Scientist: The target is the intracellular proteinase inhibitor BsuPI domain-containing protein from Mariniphaga sediminis, possibly just one domain of it: MDEKTKKKQCCLFAFLDVWDSSFAPGCTIDVPVHIINDTCEKWNGFIELSVMFEGEKVNRQNISCELAGLGKEVYEEKMKLPSEKGKYELVAEITYNSESVKSIRDFKIK

The starting design is a 79-residue minibinder: QEVTERISFKFSKNEIDEVFDEIIEEYKKLFEKGESLTFNFIFYDEETGEEIVFRAPLKSFRALLNMLIQLKEILKKKQ

The two are predicted to dock like this:
């Protein structure tokens, strides 16, 4: 396994299992975060779960993760949403070997 | 430098199996060019008429496959 290009391709990926397009102001939502470790190595790290408004993080929390090589997990998170109406992004971000992988879910607060 | 191309697929949650190969072929061509891509898939909520958009900046074809496998598993559990 001596391929630099494969080590630069992040093989950790988180998926946001959130399917509503809009939410009430200030509500708390369930956010199941599914993650795959497609490397052969155990991974200990964090997923940062955040809410973005116009490019700025307005809420954030870290999910402490431990995954076996080739493992999968679901982390059941809760997140309180902002009260201001508008367009937002729910973002799960993993940093691995100085690379960042994001999964983004657009939503509205109405 | 984060240069992305956006590719959007619209489908209902019941159509993921039927469009899976099309998604794979379209993104495979783009990854062969070595670009960092934002993958979009858009679910259409037939009752409200709203689009439900998931975006992922993906750096490899293997990451796309893992995401699609996860998506398929999640959608089957919701049915």

What does the site look like?

Colleague: It spans target strands carrying F13, F15, H34, I36, K72, E89 and K102 to D106, with D17, W19 and D38 in loops. The starting design has no dependable placement on the target. All structures and effects on binding here are computed, presumably sensible estimates but not measurements.

Scientist: Each step is compared with the template, the best design so far. What does R55K+E73V do, in the binder's third strand and second helix?

Colleague: Neither old residue has a known partner, and predicted binding is weaker. The variant finds no clear position either, so contacts offer no explanation.

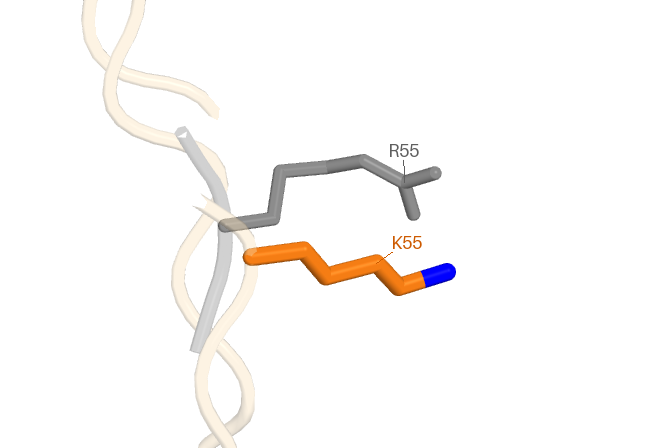
R55K, with the two binders overlaid and no target residue near enough to draw; close-ups show old side chains in gray, new ones in orange and target residues in blue. Here and below, any dashes link polar atoms that lie close in one sampled model; the text goes by what most predictions agree on, which may be fewer bonds.

Scientist: And R55W, trading that arginine for a large aromatic ring?

Colleague: Predicted affinity is lower. The binder remains unplaced, so I can't tell whether lost charge or added bulk matters.

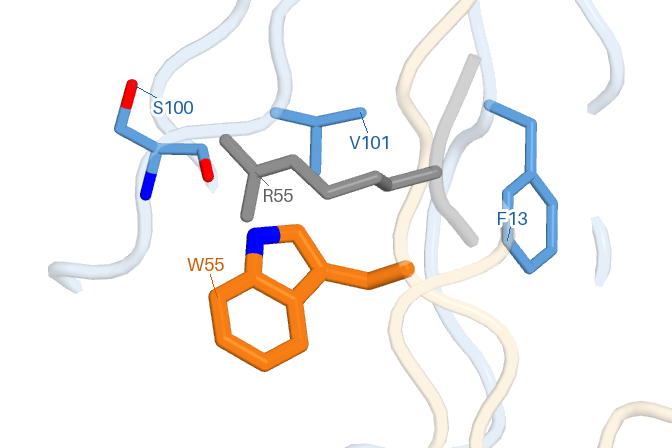
R55W in an overlay, with target F13, S100 and V101.

Scientist: What about E51K+L58I, two third-strand residues with no established contacts?

Colleague: Together, the charge reversal and the change in branching give weaker predicted binding. No trustworthy interface appears, and their effects can't be separated.

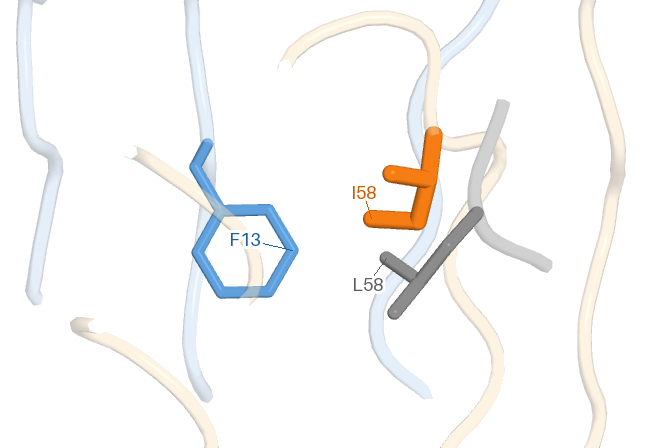
L58I with target F13.

Scientist: R55Y+L75M puts tyrosine in the strand and methionine in the second helix. How does it fare?

Colleague: Again there are no known contacts to start from, and predicted affinity is lower, with the placement unresolved. Each variant replacing R55 has lost ground, which hints that arginine suits the position.

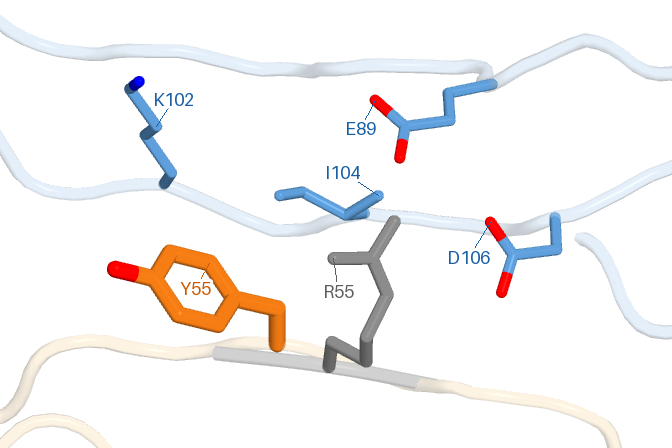
R55Y with target E89, K102, I104 and D106.

Scientist: Does K59Q matter? It removes a loop charge with no assigned partner.

Colleague: It makes predicted binding weaker. The positive charge may be useful, though neither design is placed well enough to show how.

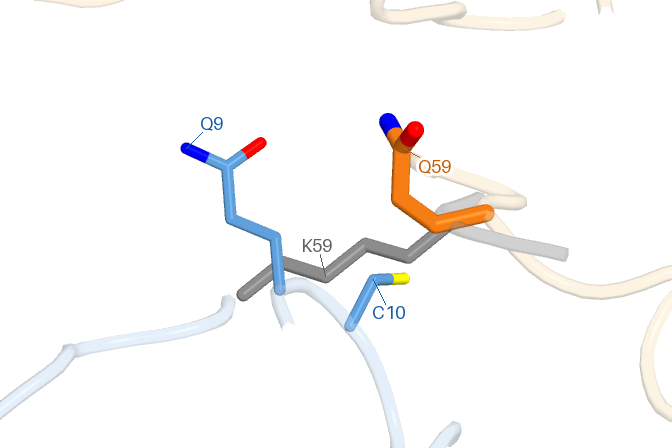
K59Q in an overlay, with target Q9 and C10.

Scientist: And F54L, shrinking a third-strand hydrophobe whose contacts are unknown?

Colleague: Predicted affinity is essentially unchanged. The binder still doesn't settle, so this says little about the ring's value, and the template keeps F54.

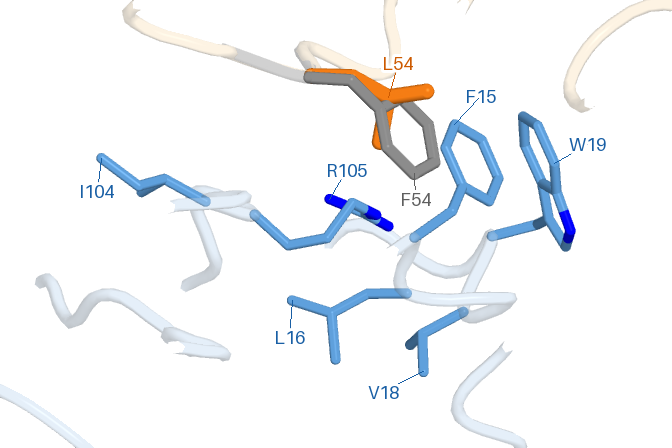
F54L with target F15, L16, V18, W19, I104 and R105.

Scientist: What happens with E73L alone, making a helical acid hydrophobic?

Colleague: The glutamate has no defined partner here, and predicted binding comes out weaker. No interface emerges to explain it, but the result agrees with the variant containing E73V.

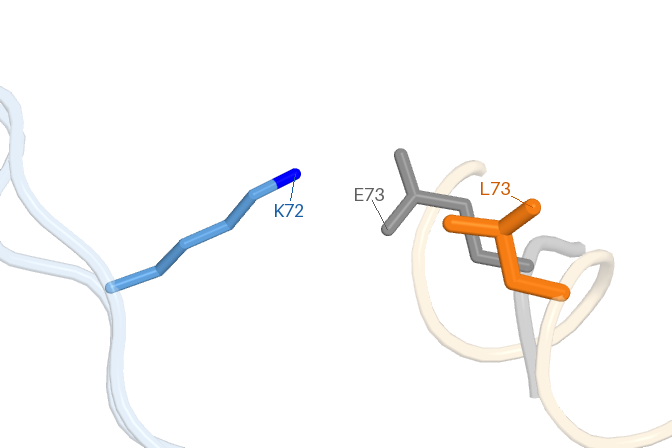
E73L with target K72.

Scientist: N66R+M67F changes neighbors in the second helix, neither with known contacts. What follows?

Colleague: Predicted binding is stronger, and this becomes the template. The binder now has a definite position. Its R66 forms a salt bridge with target D38, rests against target I36 and L70, and hydrogen-bonds to the backbone of target N37, L70 and G71. Its F67 lies against target F13 and F15. A charge pair beside an aromatic cluster plausibly anchors the helix, though neither change can claim the gain alone.

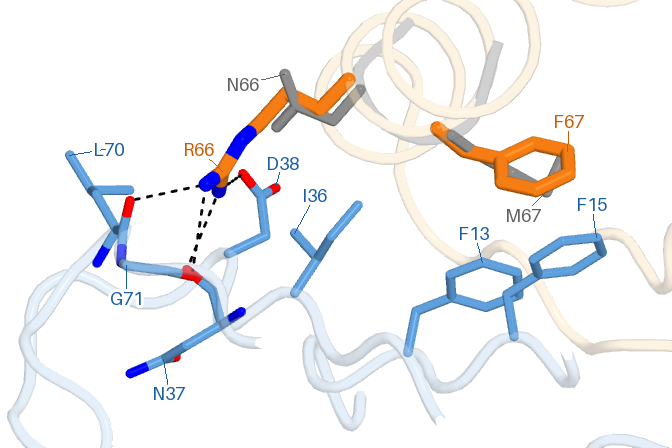
N66R+M67F in an overlay, with target F13, F15, I36, N37, D38, L70 and G71.

Scientist: Then what of A56Y+R66M? The binder's A56, in the third strand, touches target F13, and R66 has those polar links.

Colleague: Predicted affinity stays about level, so the template stands. Y56 meets target S103, while M66 merely rests on target D38. Binder V53 and L71 gain packing on target D106 and F15, but binder L58 leaves target F13 and binder R62 loses packing and a backbone hydrogen bond at target D38. Gains may offset losses; at least in this combination, R66 is replaceable.

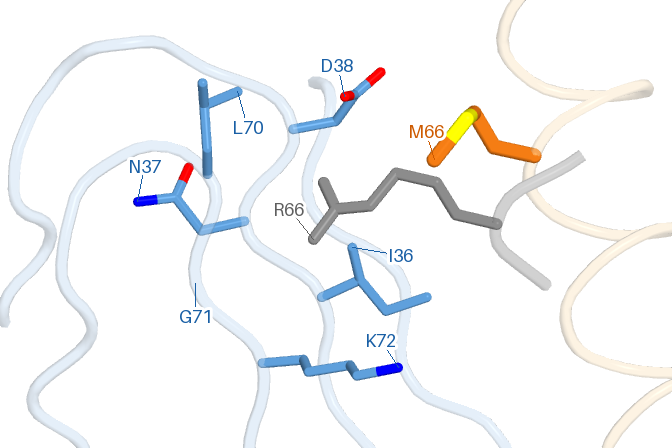
R66M with target I36, N37, D38, L70, G71 and K72.

Scientist: How about I52V+A63Q? Strand residue I52 sits against target W19 and R105, and helix residue A63 against target D38.

Colleague: Predicted affinity is higher, and both changes enter the template. V52 keeps the same partners with a smaller side chain. Q63 only grazes target C11, L12 and F13, and binder R66 stops packing against target L70. These contacts don't account for the improvement, and neither change is isolated.

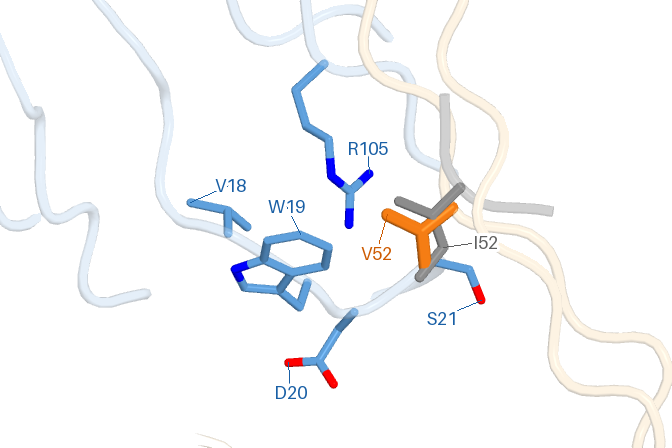
I52V with target V18, W19, D20, S21 and R105.

Scientist: E50L+R62M replaces two charges with hydrophobes. E50, in the third strand, hydrogen-bonds to target S21, and R62, in the helix, lies against target D38 in a salt bridge. What is the effect?

Colleague: Much weaker predicted binding, and the binder loses its defined position. Neither new side chain can reproduce those polar interactions, which may help hold the strand and helix in register. Either loss could be responsible.

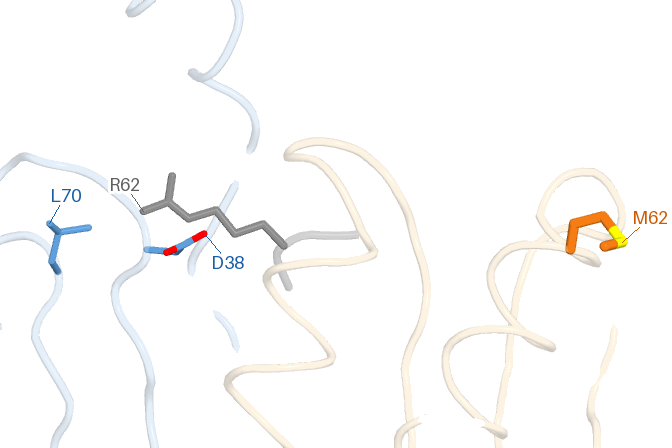
R62M in an overlay, with target D38 and L70.

Scientist: And R66Y+F67L? Helix residue R66 now contacts target I36, D38 and the backbone of N37 and L70, while F67 covers target F13 and F15.

Colleague: Predicted affinity is far lower, with no reliable placement left. The salt bridge and the aromatic ring go together. Since the variant with M66 held level, lost charge alone is an incomplete explanation. Tyrosine may fit poorly, or leucine may cover the target's phenylalanines less well.

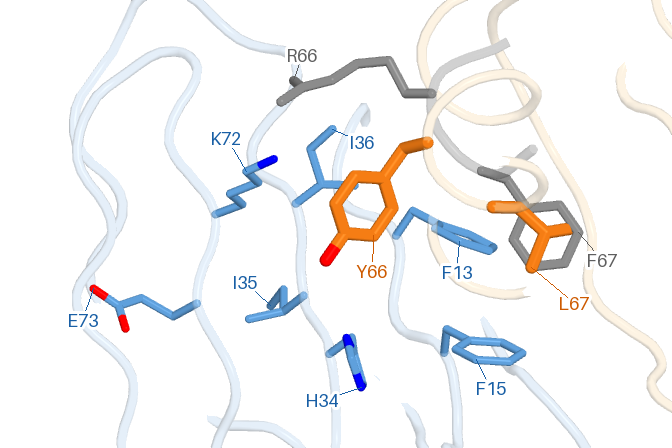
R66Y+F67L with target F13, F15, H34, I35, I36, K72 and E73.

Scientist: What does L75V do? That helical leucine leans on target W19.

Colleague: It gives weaker predicted binding. V75 still reaches the tryptophan, but the backbone hydrogen bond between binder V53 and target D106 disappears. Valine is shorter and less suited to helices, so it may shift the binder enough to loosen the strand pairing.

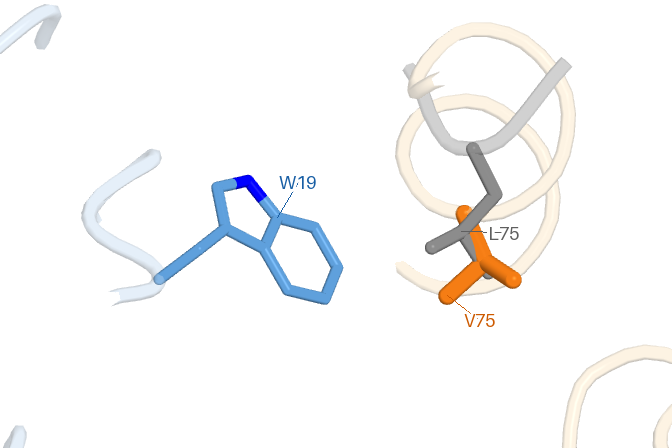
L75V with target W19.

Scientist: F9, in a binder loop, also packs against target W19. What happens with F9R?

Colleague: Predicted binding is much stronger, and R9 joins the template. The arginine itself hardly reaches target W19. Elsewhere, binder K78 gains a salt bridge with target D17, and binder Q70 exchanges a hydrogen bond to target H34 for packing on target I36. Removing the ring may let the helix seat better, or added positive charge may suit the acidic loop around the tryptophan. The gain belongs to this change, but its mechanism seems indirect.

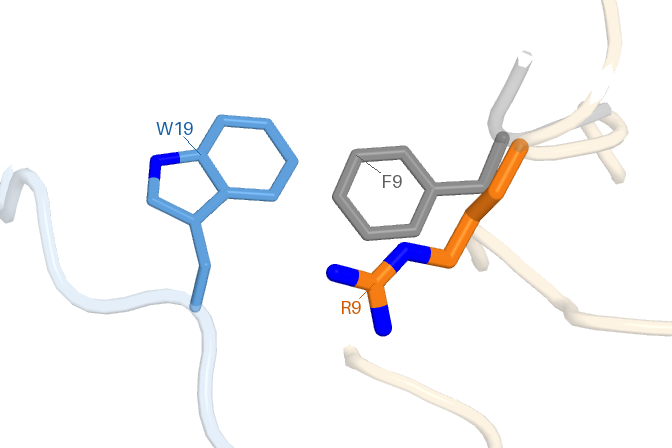
F9R with target W19.

Scientist: What about R55Y+I74W? Strand residue R55 forms salt bridges with target E89 and D106, and both packs and pairs backbones with target I104. Helix residue I74 nestles among target F15, W19 and H34.

Colleague: Predicted affinity is sharply lower, and the placement becomes uncertain. Tyrosine can't supply the charge, and tryptophan may crowd a space that isoleucine already fills. Both explanations are plausible, and the first fits the earlier R55 variants.

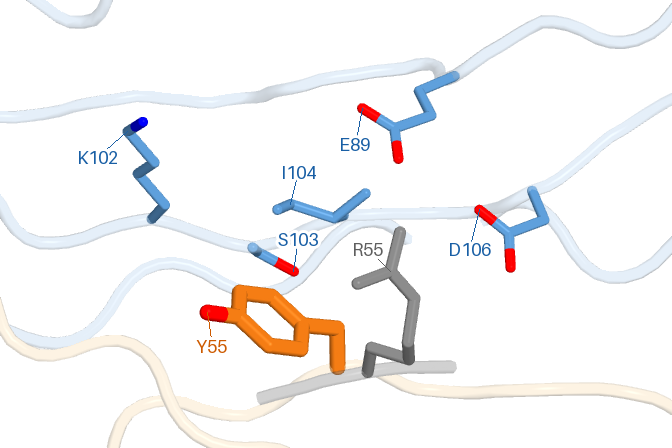
R55Y with target E89, K102, S103, I104 and D106.

Scientist: And S36K+A56N? The binder's loop residue S36 has no persistent target contact, and its strand residue A56 just brushes target K102.

Colleague: Predicted binding is far weaker. K36 finds no lasting partner, and N56 only skims target K102 and S103. Binder V52 loses its packing on target R105, binder V53 loses its backbone bond to target D106, and binder E50 comes near the like-charged target D20. The strand appears to slip, perhaps because asparagine is a poor strand former. Size alone seems unlikely, since a variant with Y56 held level, and S36K could also contribute.

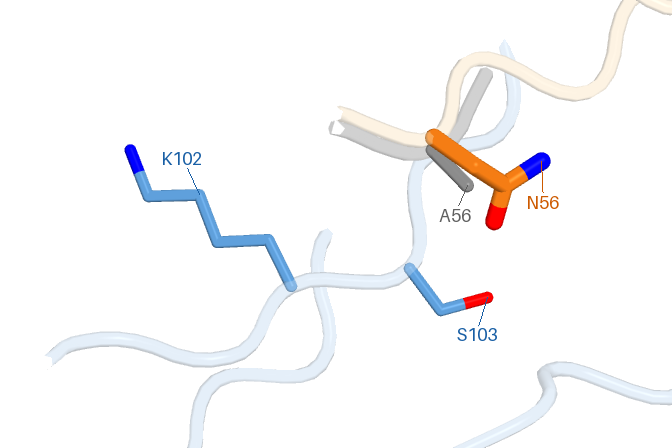
A56N with target K102 and S103.

Scientist: How does S36K+K59L turn out? S36 is again free of steady contacts, while the binder's loop residue K59 forms a salt bridge with target E99.

Colleague: Here predicted affinity is much lower, and the binder has no dependable position. Leucine can't pair with the glutamate, which fits the earlier K59Q result. But S36K appears in both this step and the previous one, so it may share the blame.

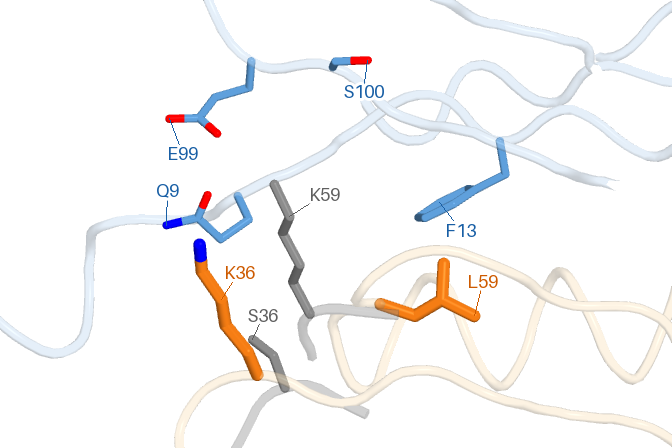
S36K+K59L in an overlay, with target Q9, F13, E99 and S100.

Scientist: Which design comes out best overall?

Colleague: The template carrying F9R+I52V+A63Q+N66R+M67F, with far stronger predicted binding than the start and a confidently modelled interface: QEVTERISRKFSKNEIDEVFDEIIEEYKKLFEKGESLTFNFIFYDEETGEEVVFRAPLKSFRQLLRFLIQLKEILKKKQ

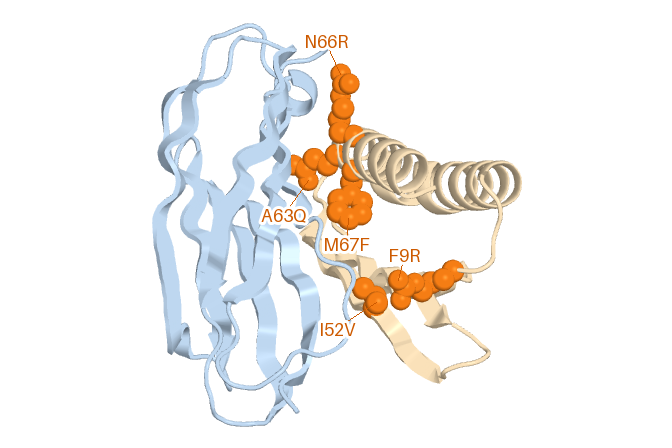
The whole final complex, with the target in pale blue, the binder in pale orange and side chains that differ from the start as orange spheres.

Scientist: So what does this target want from a binder?

Colleague: The predictions favor a strand and a helix working together. The binder's third strand pairs backbones with the target, V53 with target D106 and R55 with target I104. Hydrophobic side chains cover the target's aromatic patch: binder F54, F67, L71 and I74 meet target F15, and binder F43, V52, F54, L71, I74 and L75 surround target W19. Binder Q70 adds packing on target F15 and I36, and binder Q63 hydrogen-bonds to the backbone of target C10.

Around that patch, they favor complementary charges. Binder R55 pairs with target E89 and D106, binder K59 with target E99, binder R62 and R66 with target D38, and binder K78 with target D17. The binder's acidic E73 faces target K72. Arginine is also preferred to phenylalanine at binder position 9, despite making little contact.

They argue against neutralizing binder K59, replacing R55, making E73 hydrophobic or shortening L75 to valine. E50L+R62M, R66Y+F67L, R55Y+I74W and both S36K combinations are also best avoided, though the harm in each can't be assigned to a single change.